The binder covers a surface of the ecdysozoan enzyme bis(5'-nucleosyl)-tetraphosphatase (asymmetrical) formed by its C-terminal helix and a neighbouring strand. Charged and polar side chains line the first part of that helix, giving way to alanines and phenylalanines near the end of the chain.

Target sequence: MVVKAAGLVIYRKLAGKIEFLLLQASYPPHHWTPPKGHVDPGEDEWQAAIRETKEEANITKEQLTIHEDCHETLFYEAKGKPKSVKYWLAKLNNPDDVQLSHEHQNWKWCELEDAIKIADYAEMGSLLRKFSAFLAGF

Starting design, a 94-residue minibinder: NSEENEEKREELAKIYKRGSEIFDRYMESGLNDDEALKEKFRFMKDFFREVGLKEKADEVQAELDKPPSEMRKTAAKFPDDFWKTLLELAEALN

Co-folded model of the target and the binder:
């Protein structure tokens, strides 16, 4: 059984530049990811992505334009168990300050190549390029 | 000219959508559908060849000639190249 998580790859457009939001986990090894978390009983991936984004970054659905047709699921294994995270691409319409929960210790708005380096995870890098292609062609 | 660029953008958008559908089919199978895996590799090979990346297309073909169990070991490699190439083509039209 795959343990399911969901999240939003949030971008902003500032001075003509697209920047993606990454959050740094408070616990070692302090990985950088978009807001994400486990799907709770009784909710689907869409609901979990929105809930986790509010919990982890204090960004609400009303502040976002979520691109429903732009999504990707990453598969990985953690502690011997298969896991998945489904991400949708979302625009933050009016940039506001990120407010973190205790589970994260920092945040950064990153242009594509910096986001790929900081995430330091090949499948996330491919995801970010796919989402950037969506934004460049659509 | 801008009319030719708009036609190319539309073609790239179709490739993006079709690629997403094909890649999602393999992913939704739990990474365990041999025909979906082969379709994914064929699509990427055809794309690379069409855009003039013959060496990359040959690399994909070489993997496609292997058993699915071996193809799975490299299944994540070529999608990165695919999306990167598609992004570069889209940006060249702006």
């Amino acid at each position: 059984m795959v343990v399911k998580a969901a999240g939003l790859v949030i971008y902003r457009k500032l001075a003509g530049k697209i920047e993606f939001l990454l959050l740094q986990a408070s616990y070692p090894p302090h990985h950088w990811t978009p807001p994400k978390g486990h799907v709770d009983p009784g909710e689907d991936e869409w609901q979990a992505a929105i809930r986790e984004t509010k919990e982890e970054a204090n960004i609400t659905k009303e502040q976002l334009t979520i691109h429903e047709d732009c999504h990707e699921t990453l598969f990985y294994e953690a502690k011997g168990k298969p896991k998945s995270v489904k991400y949708w691409l979302a625009k933050l319409n009016n940039p506001d300050d990120v407010q973190l929960s205790h589970e994260h210790q920092n945040w950064k708005w990153c242009e594509l190549e910096d986001a790929i380096k900081i995430a330091d995870y090949a499948e996330m890098g491919s995801l970010l390029r796919k989402f950037s292609a969506f934004l460049a062609g659509f | 000219n801008s009319e030719e660029n708009e036609e190319k953008r539309e073609e790239l958008a179709k490739i993006y959508k079709r690629g997403s559908e094909i890649f999602d089919r393999y992913m939704e199978s739990g990474l365990n559908d041999d025909e979906a895996l082969k379709e994914k590799f064929r699509f990427m090979k055809d794309f690379f060849r069409e855009v003039g990346l013959k060496e990359k297309a040959d690399e994909v073909q070489a993997e496609l000639d292997k058993p699915p169990s071996e193809m799975r070991k490299t299944a994540a490699k070529f999608p990165d190249d695919f999306w990167k190439t598609l992004l570069e083509l889209a940006e060249a039209l702006n």

At the start, the binder's helix 1 lays A13 and Y16 against the target's nonpolar C-terminal end, and S20 hydrogen-bonds to target K130. Binder M27 and the loop residue L31 rest on the strand at target F75. From helix 4, W83 lies against target R129 and K130, and L87 covers target S132 and A133. All structures and changes in binding here come from computation, not experiment. Each mutant is made from, and compared with, the working design, meaning the best one so far.

## Mutant 1: A90V

A90V, in helix 4, gives a large predicted gain. The alanine only grazes target A136, whereas valine sits against both A136 and F138. Its extra methyl groups probably fill a gap beside this nonpolar patch. Elsewhere, binder N94 gains a hydrogen bond to the backbone of target A136, and Y16 loses one to the backbone of target K130. V90 is carried forward.

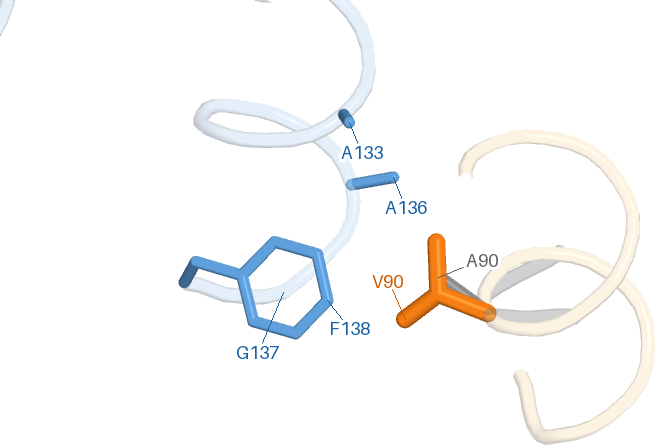
A90V near target A133, A136, G137 and F138, with the old side chain in gray, the new one in orange and target residues in blue. In every panel, a dashed line is a polar contact in that particular model; the discussion ignores those that don't recur across predictions.

## Mutant 2: Y16F and P79R

With Y16F in helix 1 and P79R in helix 4, the mutant scores far above the working design. Phenylalanine keeps the tyrosine's contacts with target K130, F134 and F138, so the hydroxyl appears dispensable. Where proline brushed target S126, arginine forms a salt bridge with target E123. Binder D80 trades a backbone hydrogen bond to target S126 for packing against it, while W83 loses touch with target S126 and L86 with target F138. Either the new charge pair or the less polar ring could explain the result, and both edits are kept.

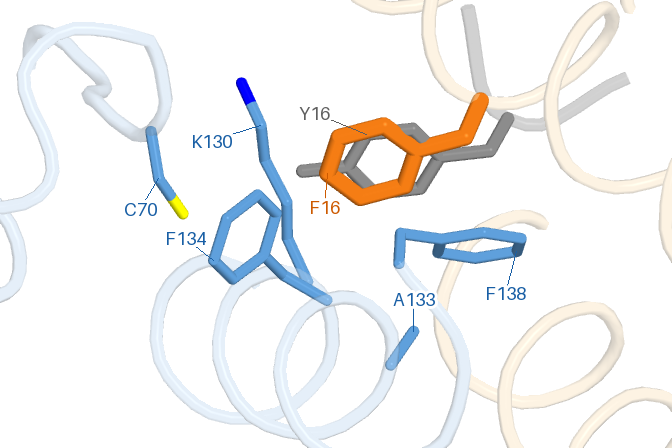
Y16F among target C70, K130, A133, F134 and F138.

## Mutant 3: L37A

L37A, in helix 2, ranks lower and is dropped. Neither side chain makes lasting contact with the target, although binder M27 comes away from target L74. The leucine may support the binder's own fold, but the contacts do not settle this.

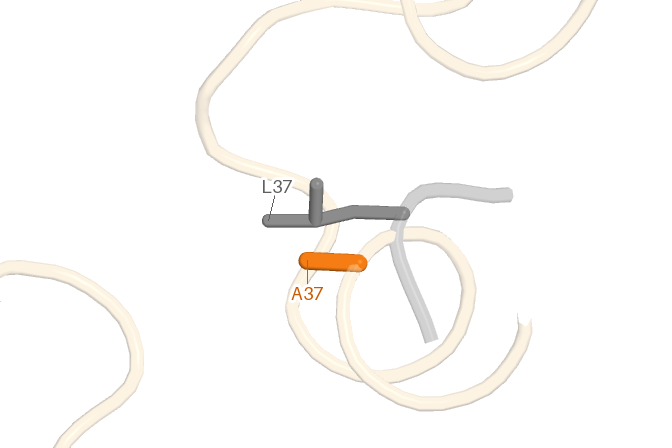
L37A, with no target residue near enough to be drawn.

## Mutant 4: L87A and E91H

The helix 4 pair L87A and E91H is expected to reduce affinity sharply. Leucine spans target S132 and A133, while alanine reaches only A133. Histidine gives up the glutamate's faint contact with target A136. Binder D80 also leaves target S126, and L86 regains target F138. Lost nonpolar cover over the target helix is a plausible cause, though the edits are not tested separately. Neither is kept.

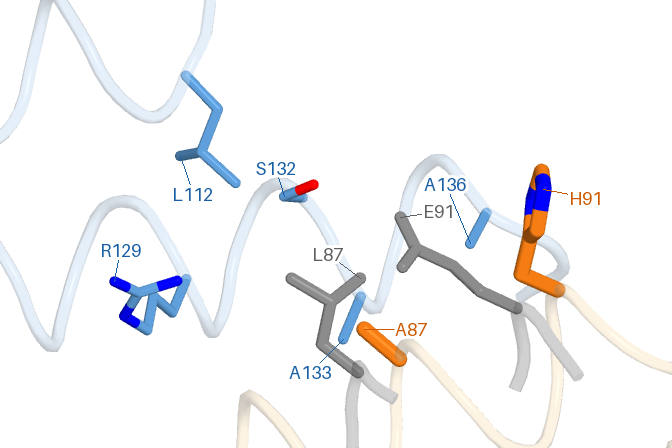
L87A and E91H opposite target L112, R129, S132, A133 and A136.

## Mutant 5: L31V

A large predicted loss follows L31V, in the loop after helix 1. Leucine leans on target F75, but the shorter, beta-branched valine finds no stable partner. The binder shifts on the target, with M27 leaving target L74 and both V90 and N94 losing their hold on target A136. Reaching F75 may therefore help to position the whole binder. L31 stays.

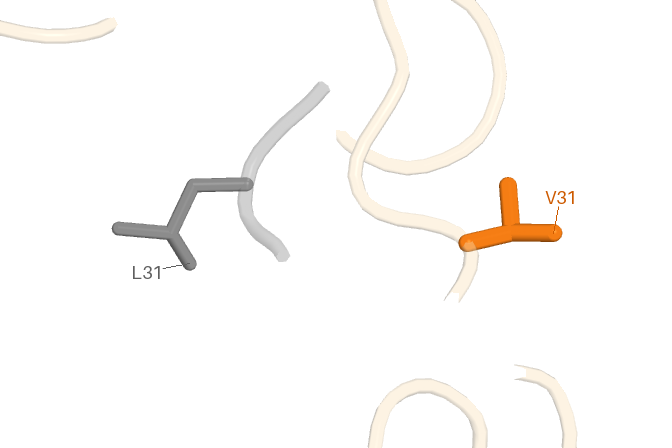
L31V with the old binder superimposed on the new pose and no target residue close enough to show.

## Mutant 6: L31M and L87Y

Combining L31M in the loop with L87Y in helix 4 is predicted to be very harmful. Methionine still meets target F75, and tyrosine keeps target S132 and A133 while adding L112, so the contacts do not explain the result. The ring may be too bulky here, or the flexible methionine may anchor the loop less well. Both are discarded.

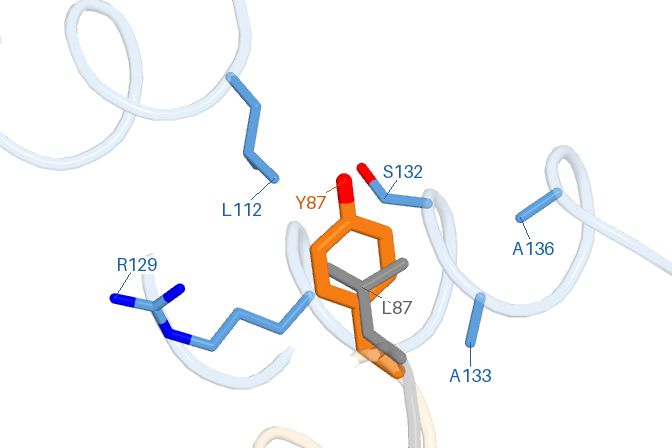
L87Y beside target L112, R129, S132, A133 and A136.

## Mutant 7: M27Q

M27Q, late in helix 1, scores about level with the working design. Methionine lies against target L74, whereas glutamine hydrogen-bonds to the backbone of target T73 and touches F75. Binder R9 also picks up target G137. An amide suits the exposed backbone of a strand, and seems to repay roughly what the lost nonpolar contact costs. The working design keeps M27.

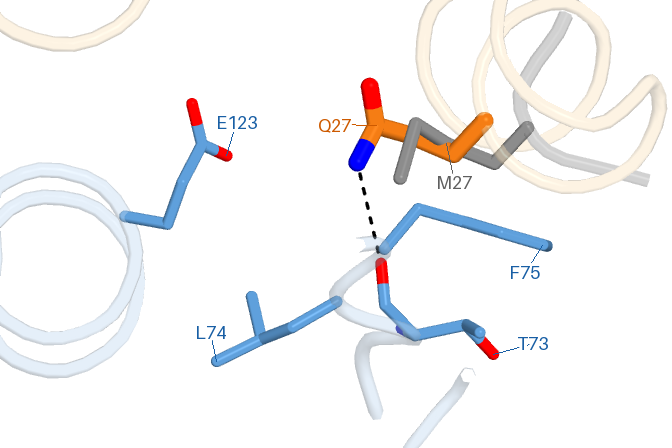
M27Q alongside target T73, L74, F75 and E123.

## Mutant 8: F16L and W83M

Together, F16L in helix 1 and W83M in helix 4 rank far lower and are rejected. In the working design, F16 lies against target K130, F134 and F138, and W83 against target R129 and K130. The mutant cannot be placed reliably on the target, so its contacts are unknown. Broad rings probably cover these surfaces better than smaller aliphatic side chains, but the share due to each edit is unclear.

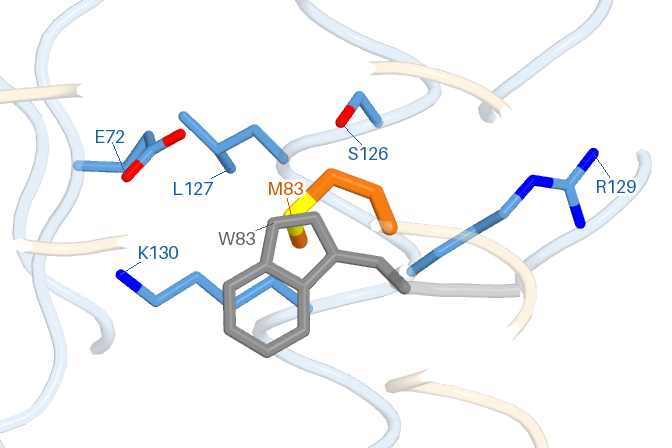
W83M, overlaid on the earlier design's pose, with target E72, S126, L127, R129 and K130.

## Mutant 9: N94E

At the binder's C-terminus, N94E brings a predicted loss. Asparagine hydrogen-bonds to the backbone of target A136, which glutamate merely skims, perhaps because a carboxylate cannot donate a hydrogen bond. Binder R9 bonds to that backbone instead, but S20 loses its bond to target K130 and M27 parts from target L74. N94 is retained.

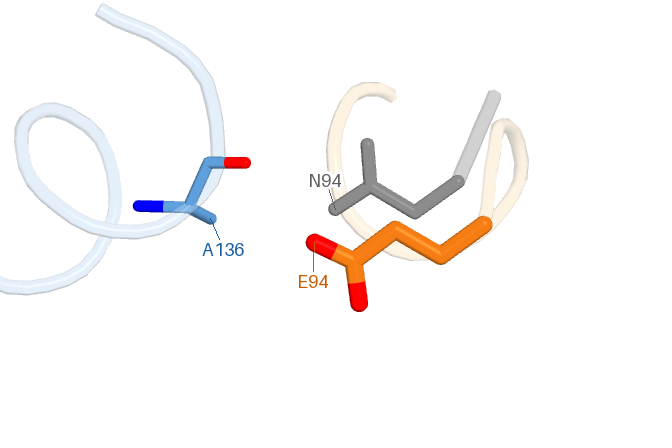
N94E next to target A136.

## Mutant 10: W83Y

W83Y, in helix 4, scores far below the working design. Tyrosine meets target R129 and K130 just as tryptophan does. Binder D24 even gains a salt bridge to target K130, and A76 settles against target A122 and E123. However, the hydrogen bonds from S20 to target K130 and from N94 to target A136 disappear. The larger indole may seat the helices in a way that preserves those bonds, and it remains in the working design.

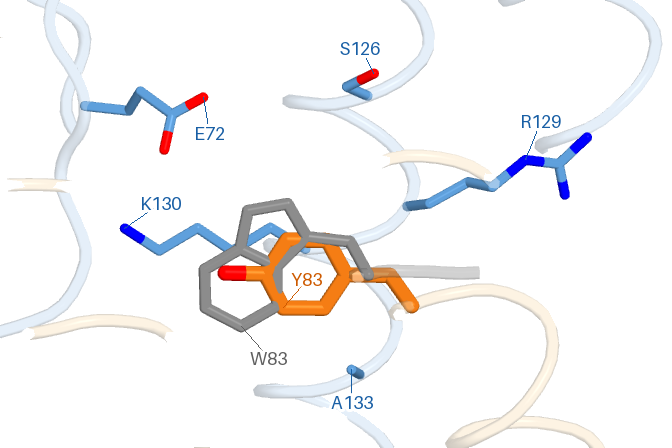
W83Y with target E72, S126, R129, K130 and A133.

## Mutant 11: A76R

The helix 4 edit A76R is expected to reduce affinity greatly. Alanine hardly reaches target E123, while arginine presses against it and forms a salt bridge. Meanwhile, binder M27 and L31 lose target L74 and F75, respectively. The long side chain may crowd this corner and lift the binder off the strand, costing more than the charge pair returns. The edit is dropped.

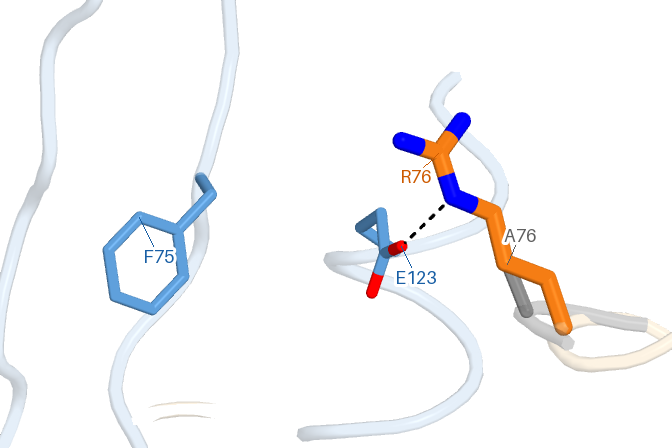
A76R near target F75 and E123.

## Mutant 12: A13F and L31K

A13F in helix 1, paired with L31K in the loop, ranks higher. Alanine touches only target F138, and phenylalanine extends that aromatic contact to F134. Lysine lies along target F75 as leucine did, adding a hydrogen bond to its backbone and a salt bridge to target E123. A long hydrocarbon stem with a charged tip suits a ring that has an acid nearby. Binder R9 also gains target G137 and F138, and E28 gains target T73. Neither edit can be credited alone, and both enter the working design.

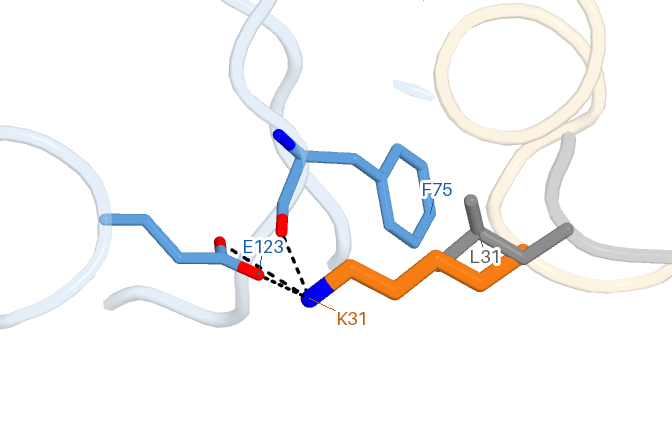
L31K beside target F75 and E123.

## Mutant 13: S20L and N94M

S20L in helix 1 and N94M at the C-terminus produce a large predicted loss. Serine hydrogen-bonds to target K130, and asparagine to the backbone of target A136. The nonpolar replacements cannot make equivalent bonds, and leucine needs more room than serine. Either change could be responsible, but the modelled complex is too uncertain to show new contacts. Neither is carried forward.

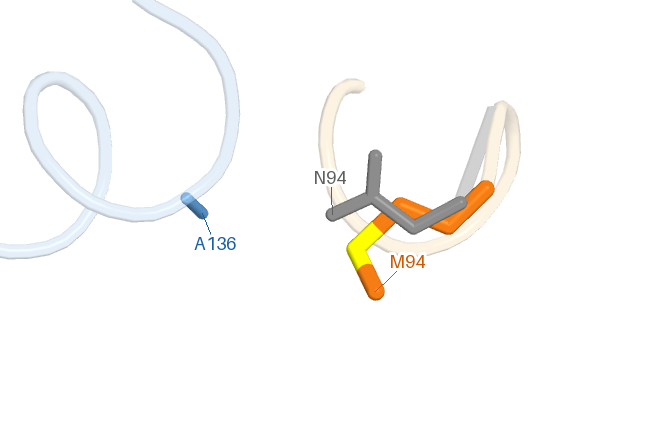
N94M near target A136, with the mutant placed in the earlier design's pose.

## Mutant 14: N1S and M27Q

N1S at the N-terminus, together with M27Q in helix 1, is predicted to be harmless but no real help. Position 1 does not engage the target in either form. Glutamine again exchanges the methionine's contact with target L74 for a hydrogen bond to the T73 backbone, this time also bonding to target E123. The trade appears even, possibly because polar groups must shed water to pair up. The working design is unchanged.

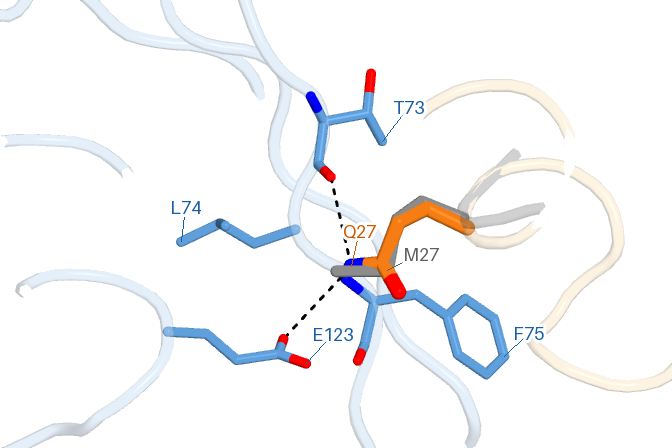
M27Q facing target T73, L74, F75 and E123.

## Mutant 15: M27Q and K45R

Pairing M27Q with the helix 2 edit K45R leaves the rank about the same. Glutamine once more bonds to target E123 and the T73 backbone in place of the contact with L74, and neither lysine nor arginine at position 45 holds on to the target. This supports the reading that position 27 accepts either methionine or glutamine. Neither edit is adopted.

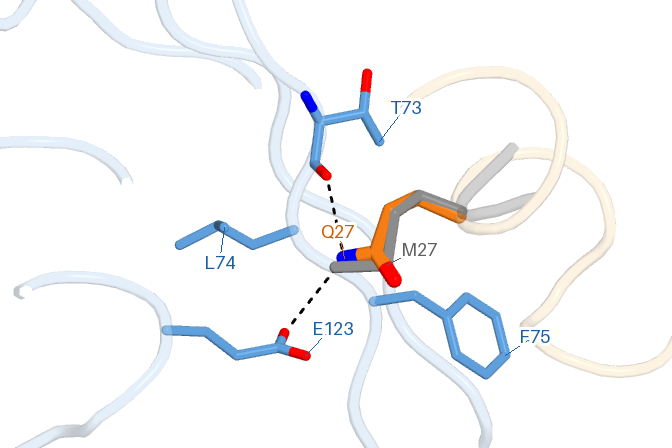
M27Q with target T73, L74, F75 and E123 around it.

## Mutant 16: L12R and F16E

The helix 1 edits L12R and F16E are predicted to be severely harmful. Leucine rests on target F138, and phenylalanine on target K130, F134 and F138. With both replaced, no trustworthy arrangement of the complex emerges. Burying charges against aromatic rings that nonpolar side chains previously covered is probably too costly, although the two edits cannot be separated. Both are rejected.

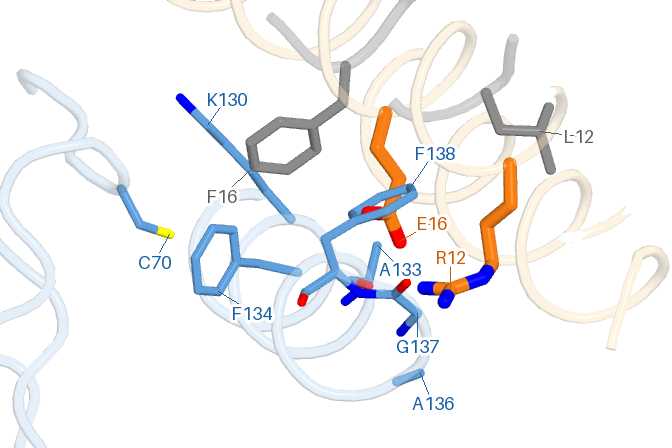
F16E and L12R, overlaid on the earlier design's pose, with target C70, K130, A133, F134, A136, G137 and F138.

## Mutant 17: W83Y and N94Q

With W83Y in helix 4 and N94Q at the C-terminus, the mutant ranks far lower. Tyrosine keeps target R129 and K130 but misses S126, which tryptophan reaches in this working design. Glutamine only brushes target A136, without the asparagine's hydrogen bond. The binder moves, R9 leaves target G137 and F138, and S20 loses its bond to target K130. W83Y alone gives a large predicted loss in mutant 10, so it may suffice here, leaving the effect of N94Q uncertain. Neither is kept.

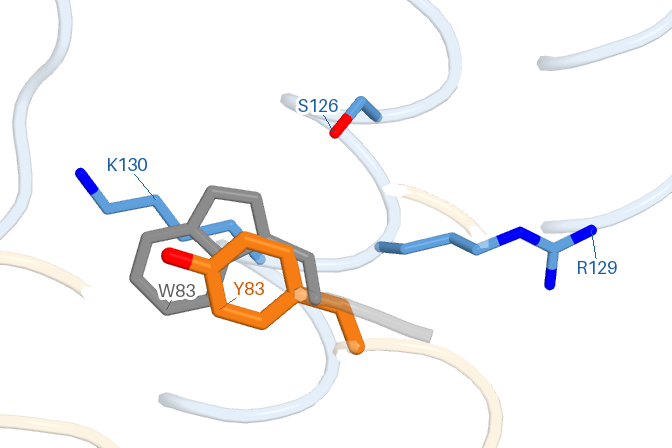
W83Y against target S126, R129 and K130.

## The final design and what the target wants

The best design overall is mutant 12, which carries A13F, Y16F, L31K, P79R and A90V. It scores far above the starting design, and its interface is predicted with confidence.

Final sequence: NSEENEEKREELFKIFKRGSEIFDRYMESGKNDDEALKEKFRFMKDFFREVGLKEKADEVQAELDKPPSEMRKTAAKFRDDFWKTLLELVEALN

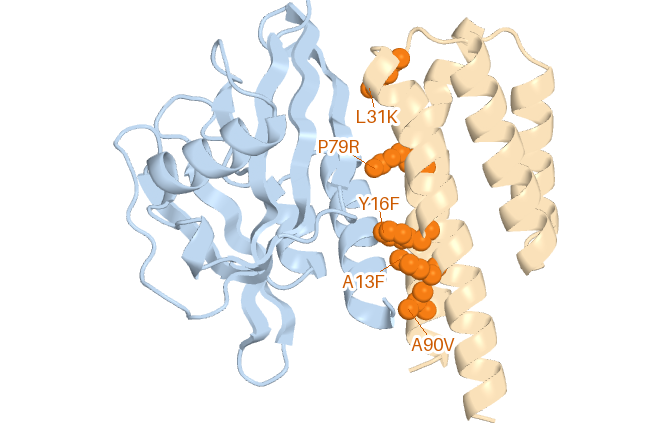
The whole final complex, with the target in pale blue, the binder in pale orange and side chains that differ from the start as orange spheres.

The predictions favor nonpolar cover over target F134, A136 and F138, supplied by binder L12, F13, F16 and V90. Of these, only valine at 90 has its benefit isolated by a single edit. Along the target helix, they favor tryptophan at binder position 83 against S126, R129 and K130, where even tyrosine is a poor substitute. Leucine is the safest choice at 87, since mutants with a smaller or larger residue there rank far lower, though each carries a second edit.

On the strand, binder position 31 appears to need a side chain long enough to reach target F75, and lysine also pairs with target E123. Position 27 takes methionine or glutamine about equally well. Binder R79 offers a positive charge to nearby acids, pairing with target E123 when introduced and with target E72 in the final model, while D80 pairs with target R129. Small polar residues at binder positions 20 and 94 preserve hydrogen bonds to target K130 and the A136 backbone.

The predictions argue against placing charges on the target's aromatic patch, shrinking the binder's central rings, shortening residue 31, making positions 20 and 94 both nonpolar, or putting an acid at 94. They also disfavor trimming binder L37, although it lies outside the interface, and placing arginine at 76. A new salt bridge seems worth having only when the existing hold on the strand and helix survives.